The site considered here, on an adenosylcobinamide kinase from Paenibacillaceae, poses a problem of mixed chemistry. Its helices and loops place leucines, prolines and aromatic rings near acidic and basic side chains, so a binder must cover nonpolar surface without stranding charges away from water. All structures and binding outcomes below were computed, and none was measured.

Target sequence: MITLVTGGARSGKSRFAEQLALRISEHYSAPGYYIATAEAGDGEMAERIARHRERREQSMAGWQTIEEPYDLTGRLEEIAGTVSAEPVVLVDCLTLWLSNWLLCTEQDDPERRIEQQVSHLLAAAKELQGWLVIVTNEVGDGLVPEYPLGRMFRDLAGWMNQRMAEQADHVFLVTAGIPIELKRARYRFVAEDFCLR

Starting nanobody sequence: QVQLQESGGGLVQPGGSLRLSCAASGRISSSYSRSWFRQAPGKEREFVAVAGRPGGIKFYADSVQGRFTVSRDDAKNTVYLQMNSLKPEDTAVYYCAIFAPWSDDADDNYWGQGTQVTVSA

Structure prediction before any mutation:
């Protein structure tokens, strides 16, 4: 089962995703795995990662934390091959994972290289037996509108989020701390909406 | 609060070279991209170059491709723009910019004050 959790900056999406993953783990007695995609860089980023880890140890006791900025696909496959029980896997976050790849990719055909990484991830997510909760960001948040790398990220993120949402059983939008399940609320074309006159 | 300061601008003859530097006053994540923009009088600010992580992707505006090289030295908290084969149309104020990649928790984007480059015939 795949659940996608999206929202804007400071929406509460990570908090909601953590709460959801904890409830699934508790209800099914499923082993918990947390995959952090933030890359330790300079001291400020490393300090934020350490504080984030400490908070998680308090709220998500007994969960295995994996710090993996790049090979998310390989980590999902590793978890699938290792566990004897169906796991709960929380990934935070998909858009930072994409950014990590974009910033370090080679000059030759970067969009195609990244699209291949996304396709591999989609396949690994589909094959995982258990519960996968993925945090991502709302498309179109203004990162860098004035330069090619920013435009490329926005396009790839939008494409990636749509492909993951198609595959997901549940998609939550979290806004102002309020989660809304989009697949239950999604519009389906019906003649009555267009012919009410 | 991080501040960016450009240096290395000045007056140069056509065909000459300049190297711009941008030093940051505080810690900036290595995950932030490092960019150069420029603005000529009466024109909108335009993109010049961007560097991802060290050893990673770089992009250049078509007008500077092959003449300009962007680089970064994260140990010195500095980004550079090497400008070769300068032309009169390269005359502009050059701005350093450092952009967060993506995150709820990312700091704001940073802009420098600018340095003047003048290429006079």
């Amino acid at each position: 089962m795949i659940t996608l959790v999206t929202g804007g900056a400071r929406s509460g999406k990570s908090r909601f995703a953590e709460q959801l993953a904890l409830r699934i783990s508790e209800h099914y007695s499923a082993p918990g795995y947390y995959i952090a995609t933030a890359e330790a860089g300079d001291g400020e980023m490393a300090e934020r990662i350490a504080r984030h880890r400490e908070r998680r140890e308090q709220s998500m006791a007994g969960w295995q934390t994996i710090e993996e900025p790049y090979d998310l696909t390989g980590r999902l496959e590793e978890i699938a091959g290792t566990v004897s029980a169906e796991p709960v896997v929380l990934v935070d976050c998909l858009t930072l994972w994409l950014s990590n790849w974009l910033l370090c990719t080679e000059q030759d055909d970067p969009e195609r290289r990244i699209e291949q990484q996304v396709s591999h991830l989609l396949a690994a997510a589909k094959e995982l037996q258990g519960w996968l909760v993925i945090v991502t960001n709302e498309v179109g948040d203004g990162l860098v509108p004035e330069y090619p790398l920013g435009r490329m990220f926005r396009d790839l993120a939008g494409w990636m989020n749509q492909r993951m949402a198609e595959q997901a059983d549940h998609v939550f939008l979290v806004t102002a701390g309020i989660p809304i399940e989009l697949k239950r609320a999604r519009y389906r074309f019906v003649a009555e909406d267009f012919c009410l006159r | 609060q991080v501040q960016l300061q450009e240096s290395g601008g000045g007056l140069v003859q056509p065909g000459g070279s300049l190297r711009l530097s941008c030093a940051a006053s505080g810690r900036i994540s290595s995950s932030y991209s490092r960019s150069w923009f420029r603005q000529a009088p009466g024109k909108e600010r335009e993109f010049v170059a961007v560097a991802g992580r060290p050893g990673g992707i770089k992009f250049y505006a078509d007008s500077v491709q092959g003449r300009f090289t962007v680089s970064r030295d994260d140990a010195k908290n500095t980004v550079y723009l090497q400008m070769n084969s300068l032309k009169p149309e390269d005359t502009a104020v050059y701005y350093c910019a450092i952009f967060a990649p993506w995150s709820d928790d990312a700091d704001d984007n940073y802009w420098g004050q600018g340095t003047q480059v003048t290429v006079s015939a």

Numbering runs sequentially along each chain, not by an antibody scheme. Substitutions refer to the binder, and each trial was compared with the working design, the best up to that point. Initially, binder CDR2 lay along target Leu103 and Thr105, framework residues met the target loop around Tyr147, and CDR3 reached target Asn137 and Phe153.

## Trial 1: I28Y and I57V

The model predicted greatly impaired binding for I28Y with I57V, and no reliable pose emerged. In CDR1, Ile28 had only grazed target Asp42, whereas Ile57 in CDR2 had packed against target Leu103, Thr105, Pro110 and Leu149. Valine may have underfilled that patch, although the bulky tyrosine could also have been responsible.

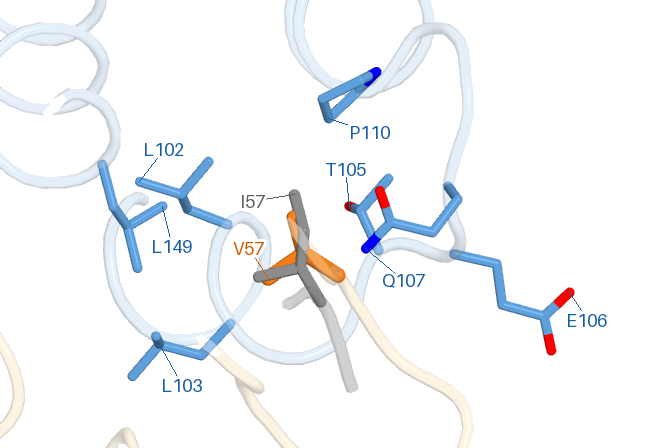
I57V near target Leu103, Thr105, Pro110 and Leu149, with the old side chain gray, the new one orange and target residues blue. Throughout, dashed lines are the polar contacts of just the one model drawn; the discussion ignores those that don't recur across predictions.

## Trial 2: K58F and F99Y

With K58F and F99Y introduced, predicted affinity fell sharply, and the binder could not be placed with confidence. Lys58 in CDR2 had hydrogen-bonded through its backbone to target Gln107, and Phe99 in CDR3 had rested on target Tyr147. The added hydroxyl may have lacked a partner, but the two effects were not separated.

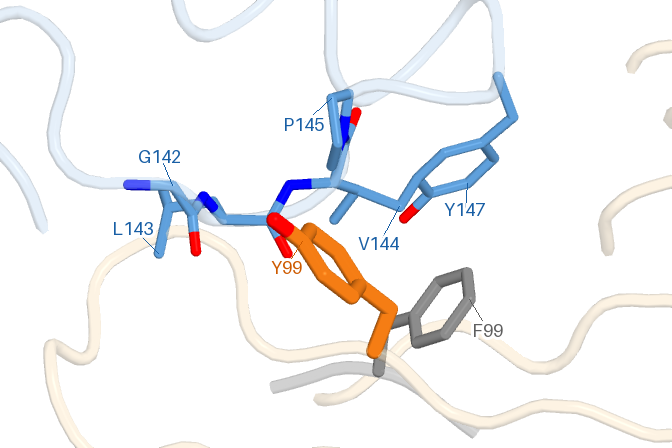
F99Y, laid onto the earlier design's pose, near target Val144, Pro145 and Tyr147.

## Trial 3: F99V and W102Y

The modelled interaction of the F99V, W102Y variant lost strength, and its pose was uncertain. Both substitutions shrank CDR3 side chains that had packed on the target, Phe99 on Tyr147 and Trp102 on Asn137 and Phe153. Reduced nonpolar coverage was a plausible cause.

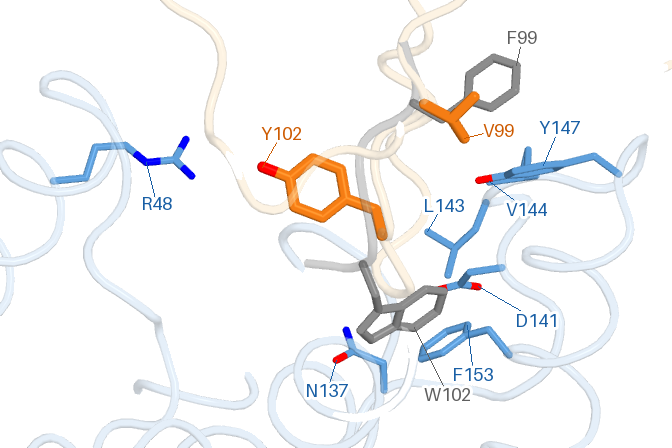
W102Y and F99V, laid onto the earlier design's pose, near target Asn137, Tyr147 and Phe153.

## Trial 4: D107E

For D107E, the model indicated essentially unaltered binding. Asp107 in CDR3 had skimmed target Glu44 and Arg48, whereas the longer glutamate formed a salt bridge with target Arg10. Binder Asp108 also paired with target Arg48. Such ion pairs may barely repay the cost of shedding water, and the substitution was not kept.

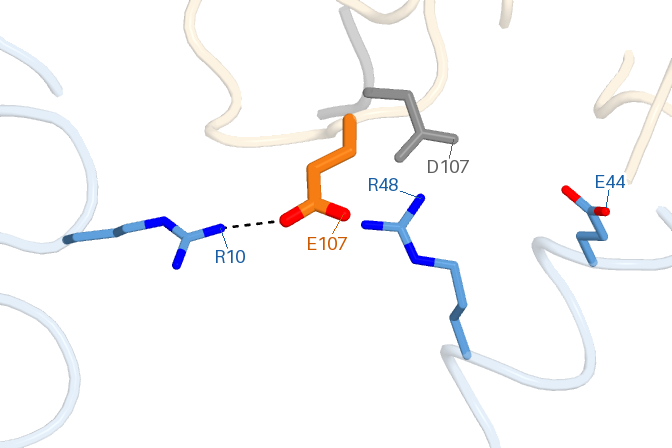
D107E near target Arg10, Glu44 and Arg48.

## Trial 5: I57R and A100M

After I57R and A100M, computed affinity dropped steeply, leaving no dependable pose. Arginine brought a charge to the largely nonpolar patch that Ile57 had covered, a likely mismatch. Ala100 in CDR3 had made no lasting target contact, but methionine could still have disturbed the loop.

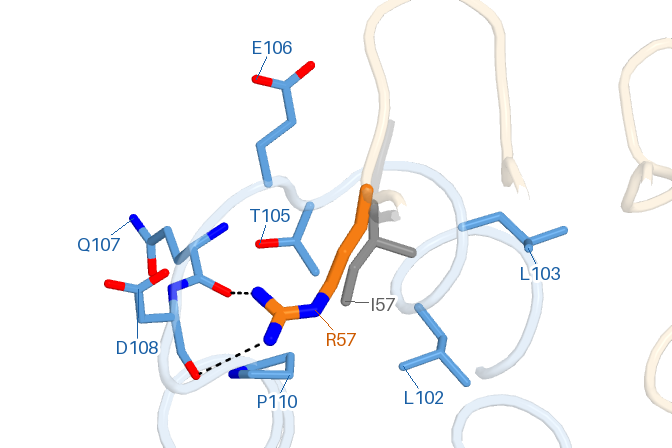
I57R near target Leu102, Leu103, Thr105 and Pro110.

## Trial 6: S31A

The S31A variant kept about the predicted strength of the working design and was not adopted. Ser31 in CDR1 had brushed target Glu39 and Leu103, and alanine brushed only Leu103. Elsewhere, binder Trp102 gained packing on target Ser99, and binder Asp108 paired with target Arg48. The hydroxyl appeared dispensable here.

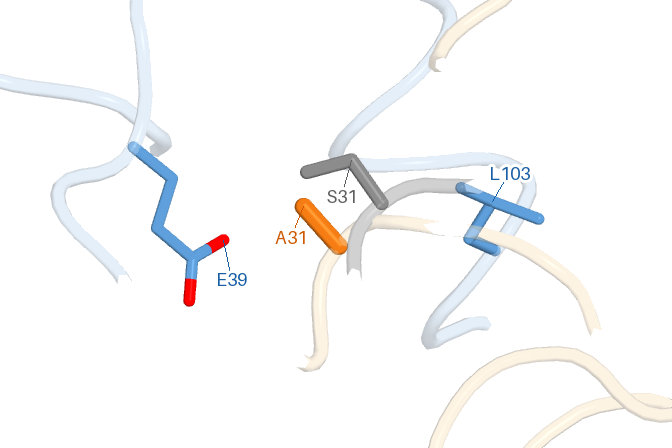
S31A near target Glu39 and Leu103.

## Trial 7: R53Y and S103L

Model output for R53Y with S103L showed impaired binding, without a well-defined pose. Arg53 in CDR2 had formed a salt bridge with target Glu39, packed on target Leu103 and Cys104, and shared a backbone hydrogen bond with Leu103. Ser103 in CDR3 had lightly touched target Asn137. Either the rigid ring or the larger, nonpolar leucine may have fitted poorly.

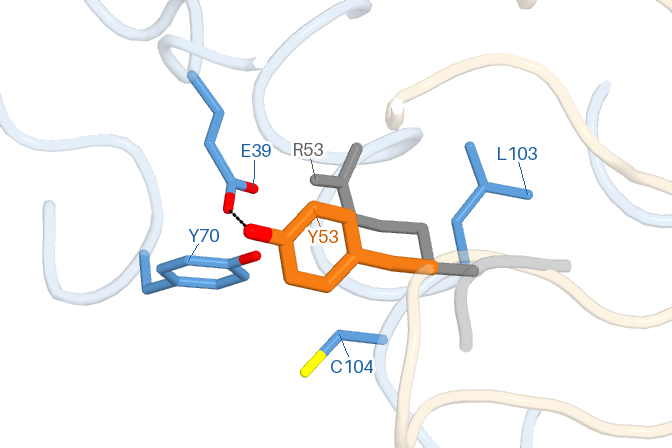
R53Y near target Glu39, Tyr70, Leu103 and Cys104.

## Trial 8: S29V

With S29V introduced, expected affinity fell heavily, and no convincing placement was found. Ser29 in CDR1 had made only glancing contact with target Asp42, so lost contacts did not explain the result. A branched, nonpolar side chain may have suited neither the loop's shape nor its acidic surroundings.

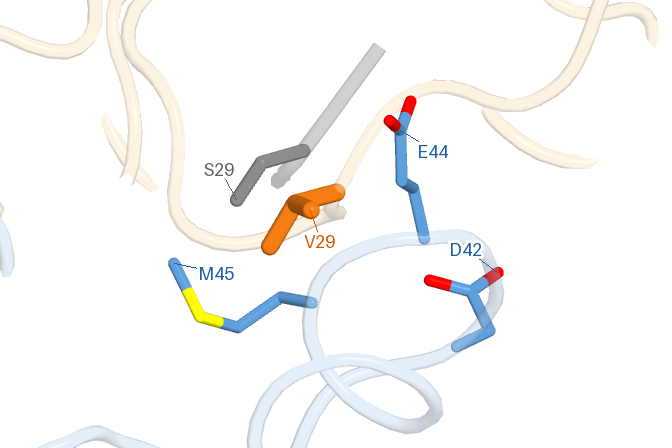
S29V near target Asp42, Glu44 and Met45.

## Trial 9: S29N and D105S

The S29N, D105S variant lost much of the working design's predicted strength, and its pose was unresolved. Ser29 had been marginally in contact with target Asp42, as had Asp105 in CDR3 with target Arg48. Since asparagine is polar, the size of residue 29 may have mattered more than its polarity, though losing the acid could have contributed.

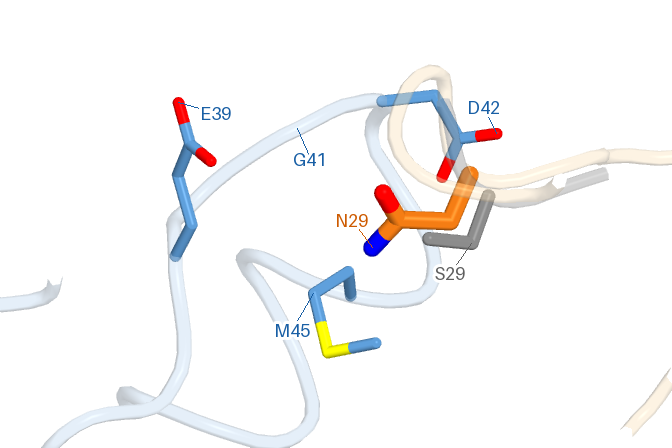
S29N, laid onto the earlier design's pose, near target Glu39, Asp42 and Met45.

## Trial 10: R53G

R53G left modelled binding about the same and was not retained. Glycine gave up the salt bridge to target Glu39 and the side-chain packing, but preserved the backbone hydrogen bond with target Leu103. Meanwhile, binder Arg27 packed and formed a salt bridge with target Asp42, perhaps compensating. The lost arginine alone therefore seemed unlikely to explain trial 7.

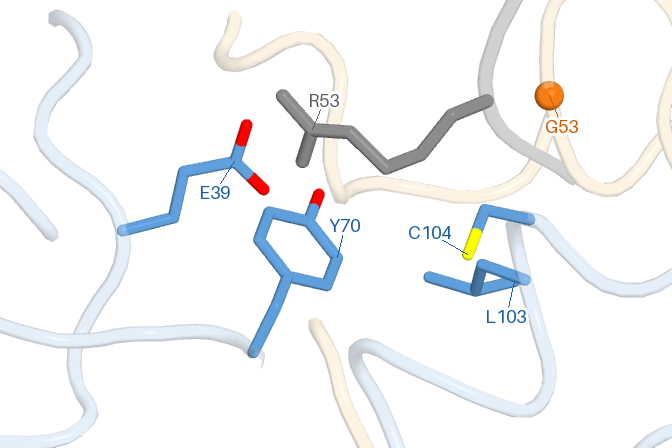
R53G near target Glu39, Tyr70, Leu103 and Cys104.

## Trial 11: S33A

With S33A introduced, predicted affinity rose greatly, and the variant became the working design. Ser33 in CDR1 had grazed target Leu103, Tyr147 and Leu149, while alanine grazed just the leucines. The pose shifted, bringing binder Phe37 onto target Pro145 and binder Trp102 onto target Met45 and Leu96. Binder Val50 lost its packing on target Tyr147, and binder Ile57 that on target Leu149. Removing a hydroxyl from nonpolar surroundings probably let the interface settle more favorably.

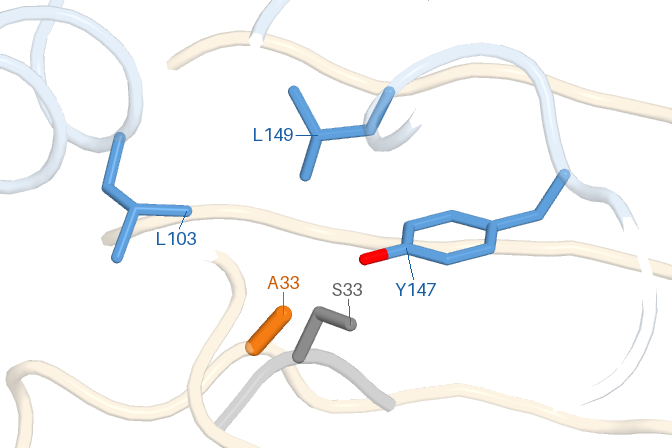
S33A near target Leu103, Tyr147 and Leu149.

## Trial 12: F99R

The computed interaction of the F99R variant was far weaker, with no trustworthy pose. Binder Phe99 had been packing on target Val144 and Tyr147. This lone substitution suggested that a long, charged side chain was unsuited to that hydrophobic surface.

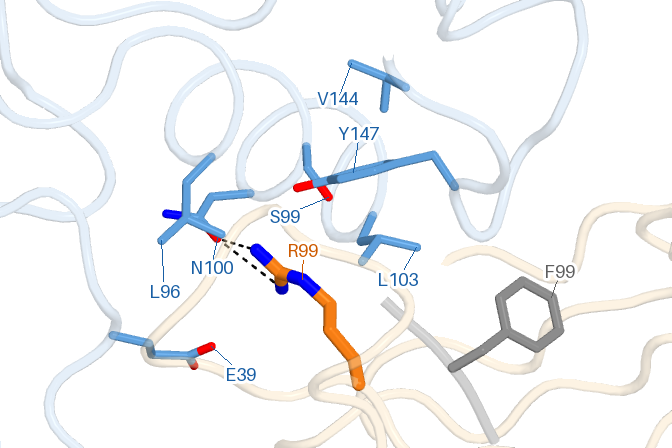
F99R near target Leu103, Val144 and Tyr147.

## Trial 13: F99Y and N109D

The model predicted severely impaired binding for F99Y with N109D. Tyrosine kept the contact with target Tyr147 but lost that with Val144. In CDR3, Asn109 had skimmed target Leu143 and Val144, whereas aspartate made no stable contact. Binder Ser29 also left target Met45. Both substitutions added polarity beside a nonpolar loop, and either could have been costly.

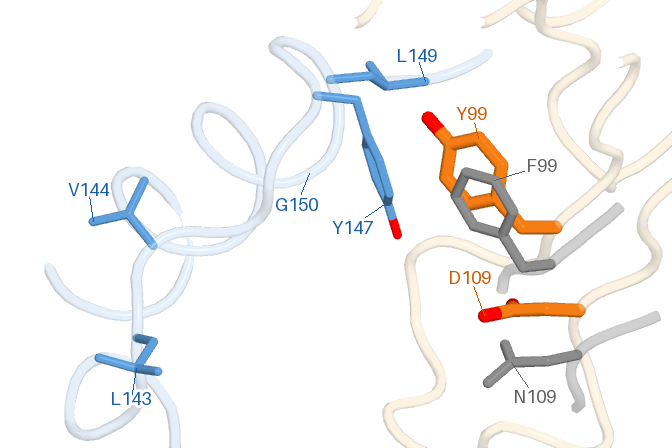
F99Y and N109D near target Leu143, Val144 and Tyr147.

## Trial 14: S30R and P101L

With S30R and P101L in place, modelled affinity rose, and both were carried forward. In CDR3, Pro101 had packed only on target Phe153, but leucine also reached target Ser99, Leu103, Tyr147 and Leu149. In CDR1, Ser30 had brushed target Glu39, and arginine found no steady partner.

Binder Ile57 regained target Leu149, and binder Trp102 exchanged target Met45 for Asn137 and Val139. Binder Phe37 and Phe99 lost target Pro145 and Val144, respectively. Filling of the hydrophobic hollow was a plausible explanation, although neither substitution was tested alone.

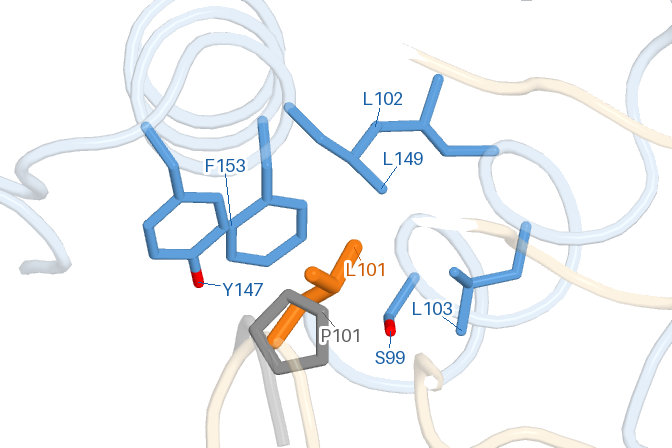
P101L near target Ser99, Leu103, Tyr147, Leu149 and Phe153.

## Trial 15: S29R and S31G

The S29R, S31G variant lost predicted strength against the working design. Ser29 had hydrogen-bonded to the backbone of target Glu39, whereas arginine lay on target Met45. Glycine lost the light contact of Ser31 with target Asn100. The salt bridges from binder Arg27 and Asp108 to target Asp42 and Arg48 disappeared, as did packing of binder Leu101 on target Ser99. The result again fitted a preference for serine at 29, though glycine may have loosened CDR1.

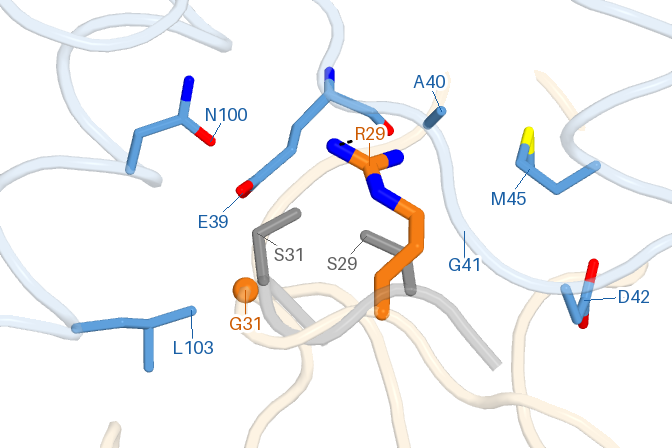
S29R and S31G near target Glu39, Asp42, Met45 and Asn100.

## Trial 16: S31Q and L101P

Model output for S31Q with L101P showed little change in binding, and neither was kept. Where serine had made only light contacts, glutamine packed on target Ala38 and Glu39 and hydrogen-bonded to the Glu39 backbone and Asn100. Proline retained only target Leu103 from the broad leucine footprint, and the neighboring packing largely reverted to its state before trial 14. The polar gains may have offset the nonpolar losses.

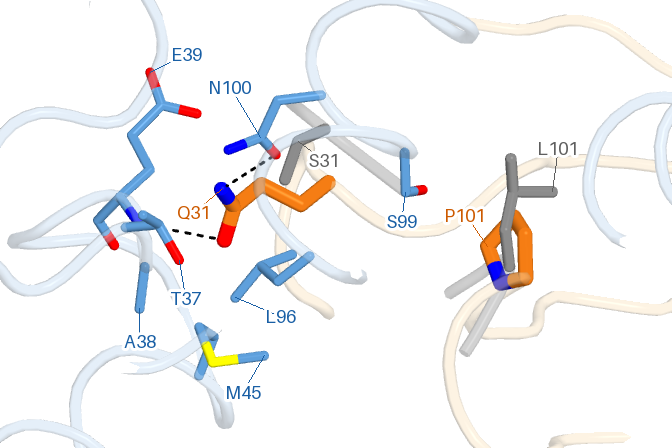
S31Q and L101P near target Ala38, Glu39, Ser99 and Asn100.

## Trial 17: F99L and D107E

With F99L and D107E introduced, computed affinity increased, and the pair entered the working design. Leucine preserved the packing on target Tyr147 without adding polarity. Glutamate reached target Arg10 in a salt bridge, where aspartate had lacked a consistent contact. Binder Val2, Phe37 and Trp102 gained packing on target Met45, Pro145 and Leu96, respectively, while Trp102 lost packing on target Asn137, Val139 and Phe153. D107E had been neutral in trial 4, but on a different background, so the gain could not be assigned to leucine alone.

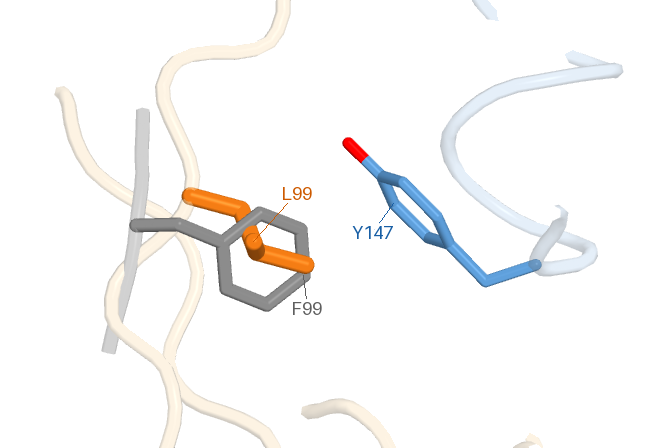
F99L near target Tyr147.

## Trial 18: R27N

The R27N variant roughly kept the predicted strength of the working design and was not adopted. In CDR1, asparagine still packed on target Asp42 but lost the backbone hydrogen bond that Arg27 had made there. Target Met45 gained binder Ser29 and Trp102 while losing Val2 and Tyr110, and binder Leu101 left target Ser99. The positive charge appeared unnecessary.

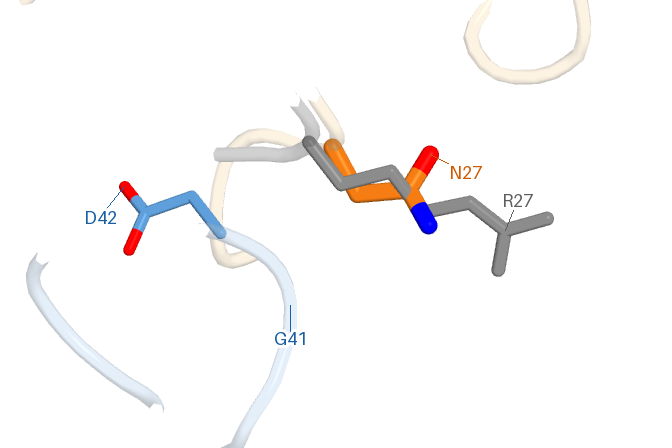
R27N near target Gly41 and Asp42.

## Overall design and target preferences

The best design was that of trial 17, carrying S30R, S33A, F99L, P101L and D107E. It was predicted to bind far better than the start, with a confidently modelled interface.

Final sequence: QVQLQESGGGLVQPGGSLRLSCAASGRISRSYARSWFRQAPGKEREFVAVAGRPGGIKFYADSVQGRFTVSRDDAKNTVYLQMNSLKPEDTAVYYCAILALWSDDAEDNYWGQGTQVTVSA

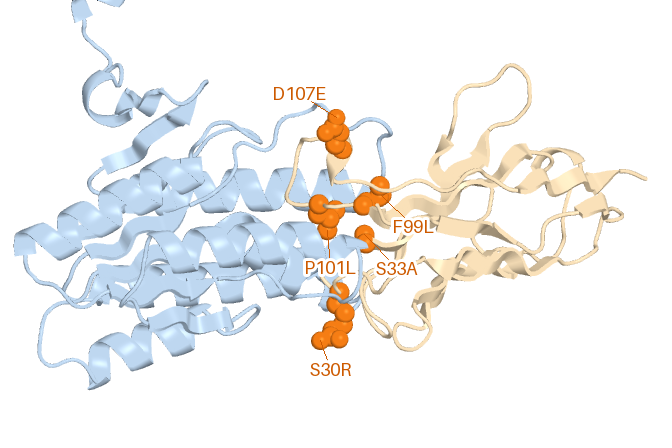
The whole final complex, with the target pale blue, the binder pale orange and side chains that differ from the start as orange spheres.

The predictions favored a nonpolar center against target Leu103, Tyr147, Pro148, Leu149 and Phe153. On the binder, this meant a small alanine at 33, the only gain traced to a single substitution, and leucines at 99 and 101. Binder Phe37, Phe47, Val50, Ile57 and Phe59 extended that surface, and Trp102 covered target Thr95, Leu96 and Ser99. Binder positions 53, 57 and 58 added backbone hydrogen bonds to target Leu103, Thr105 and Gln107.

Around this center, the predictions favored a small serine at binder position 29, hydrogen-bonded to the target Glu39 backbone. In the final model, binder Asp105 and Glu107 paired with target Arg10, Asp108 with target Arg48, and Arg30 with target Glu39. Extra salt bridges alone brought no clear predicted gain, however, and the arginines at binder positions 27 and 53 were replaceable.

The clearest changes to avoid were arginine at binder position 99 and valine at 29. On the weaker evidence of paired substitutions, the predictions also disfavored tyrosine or valine at 99, other larger residues at 29, and replacement of Ile57 or Trp102.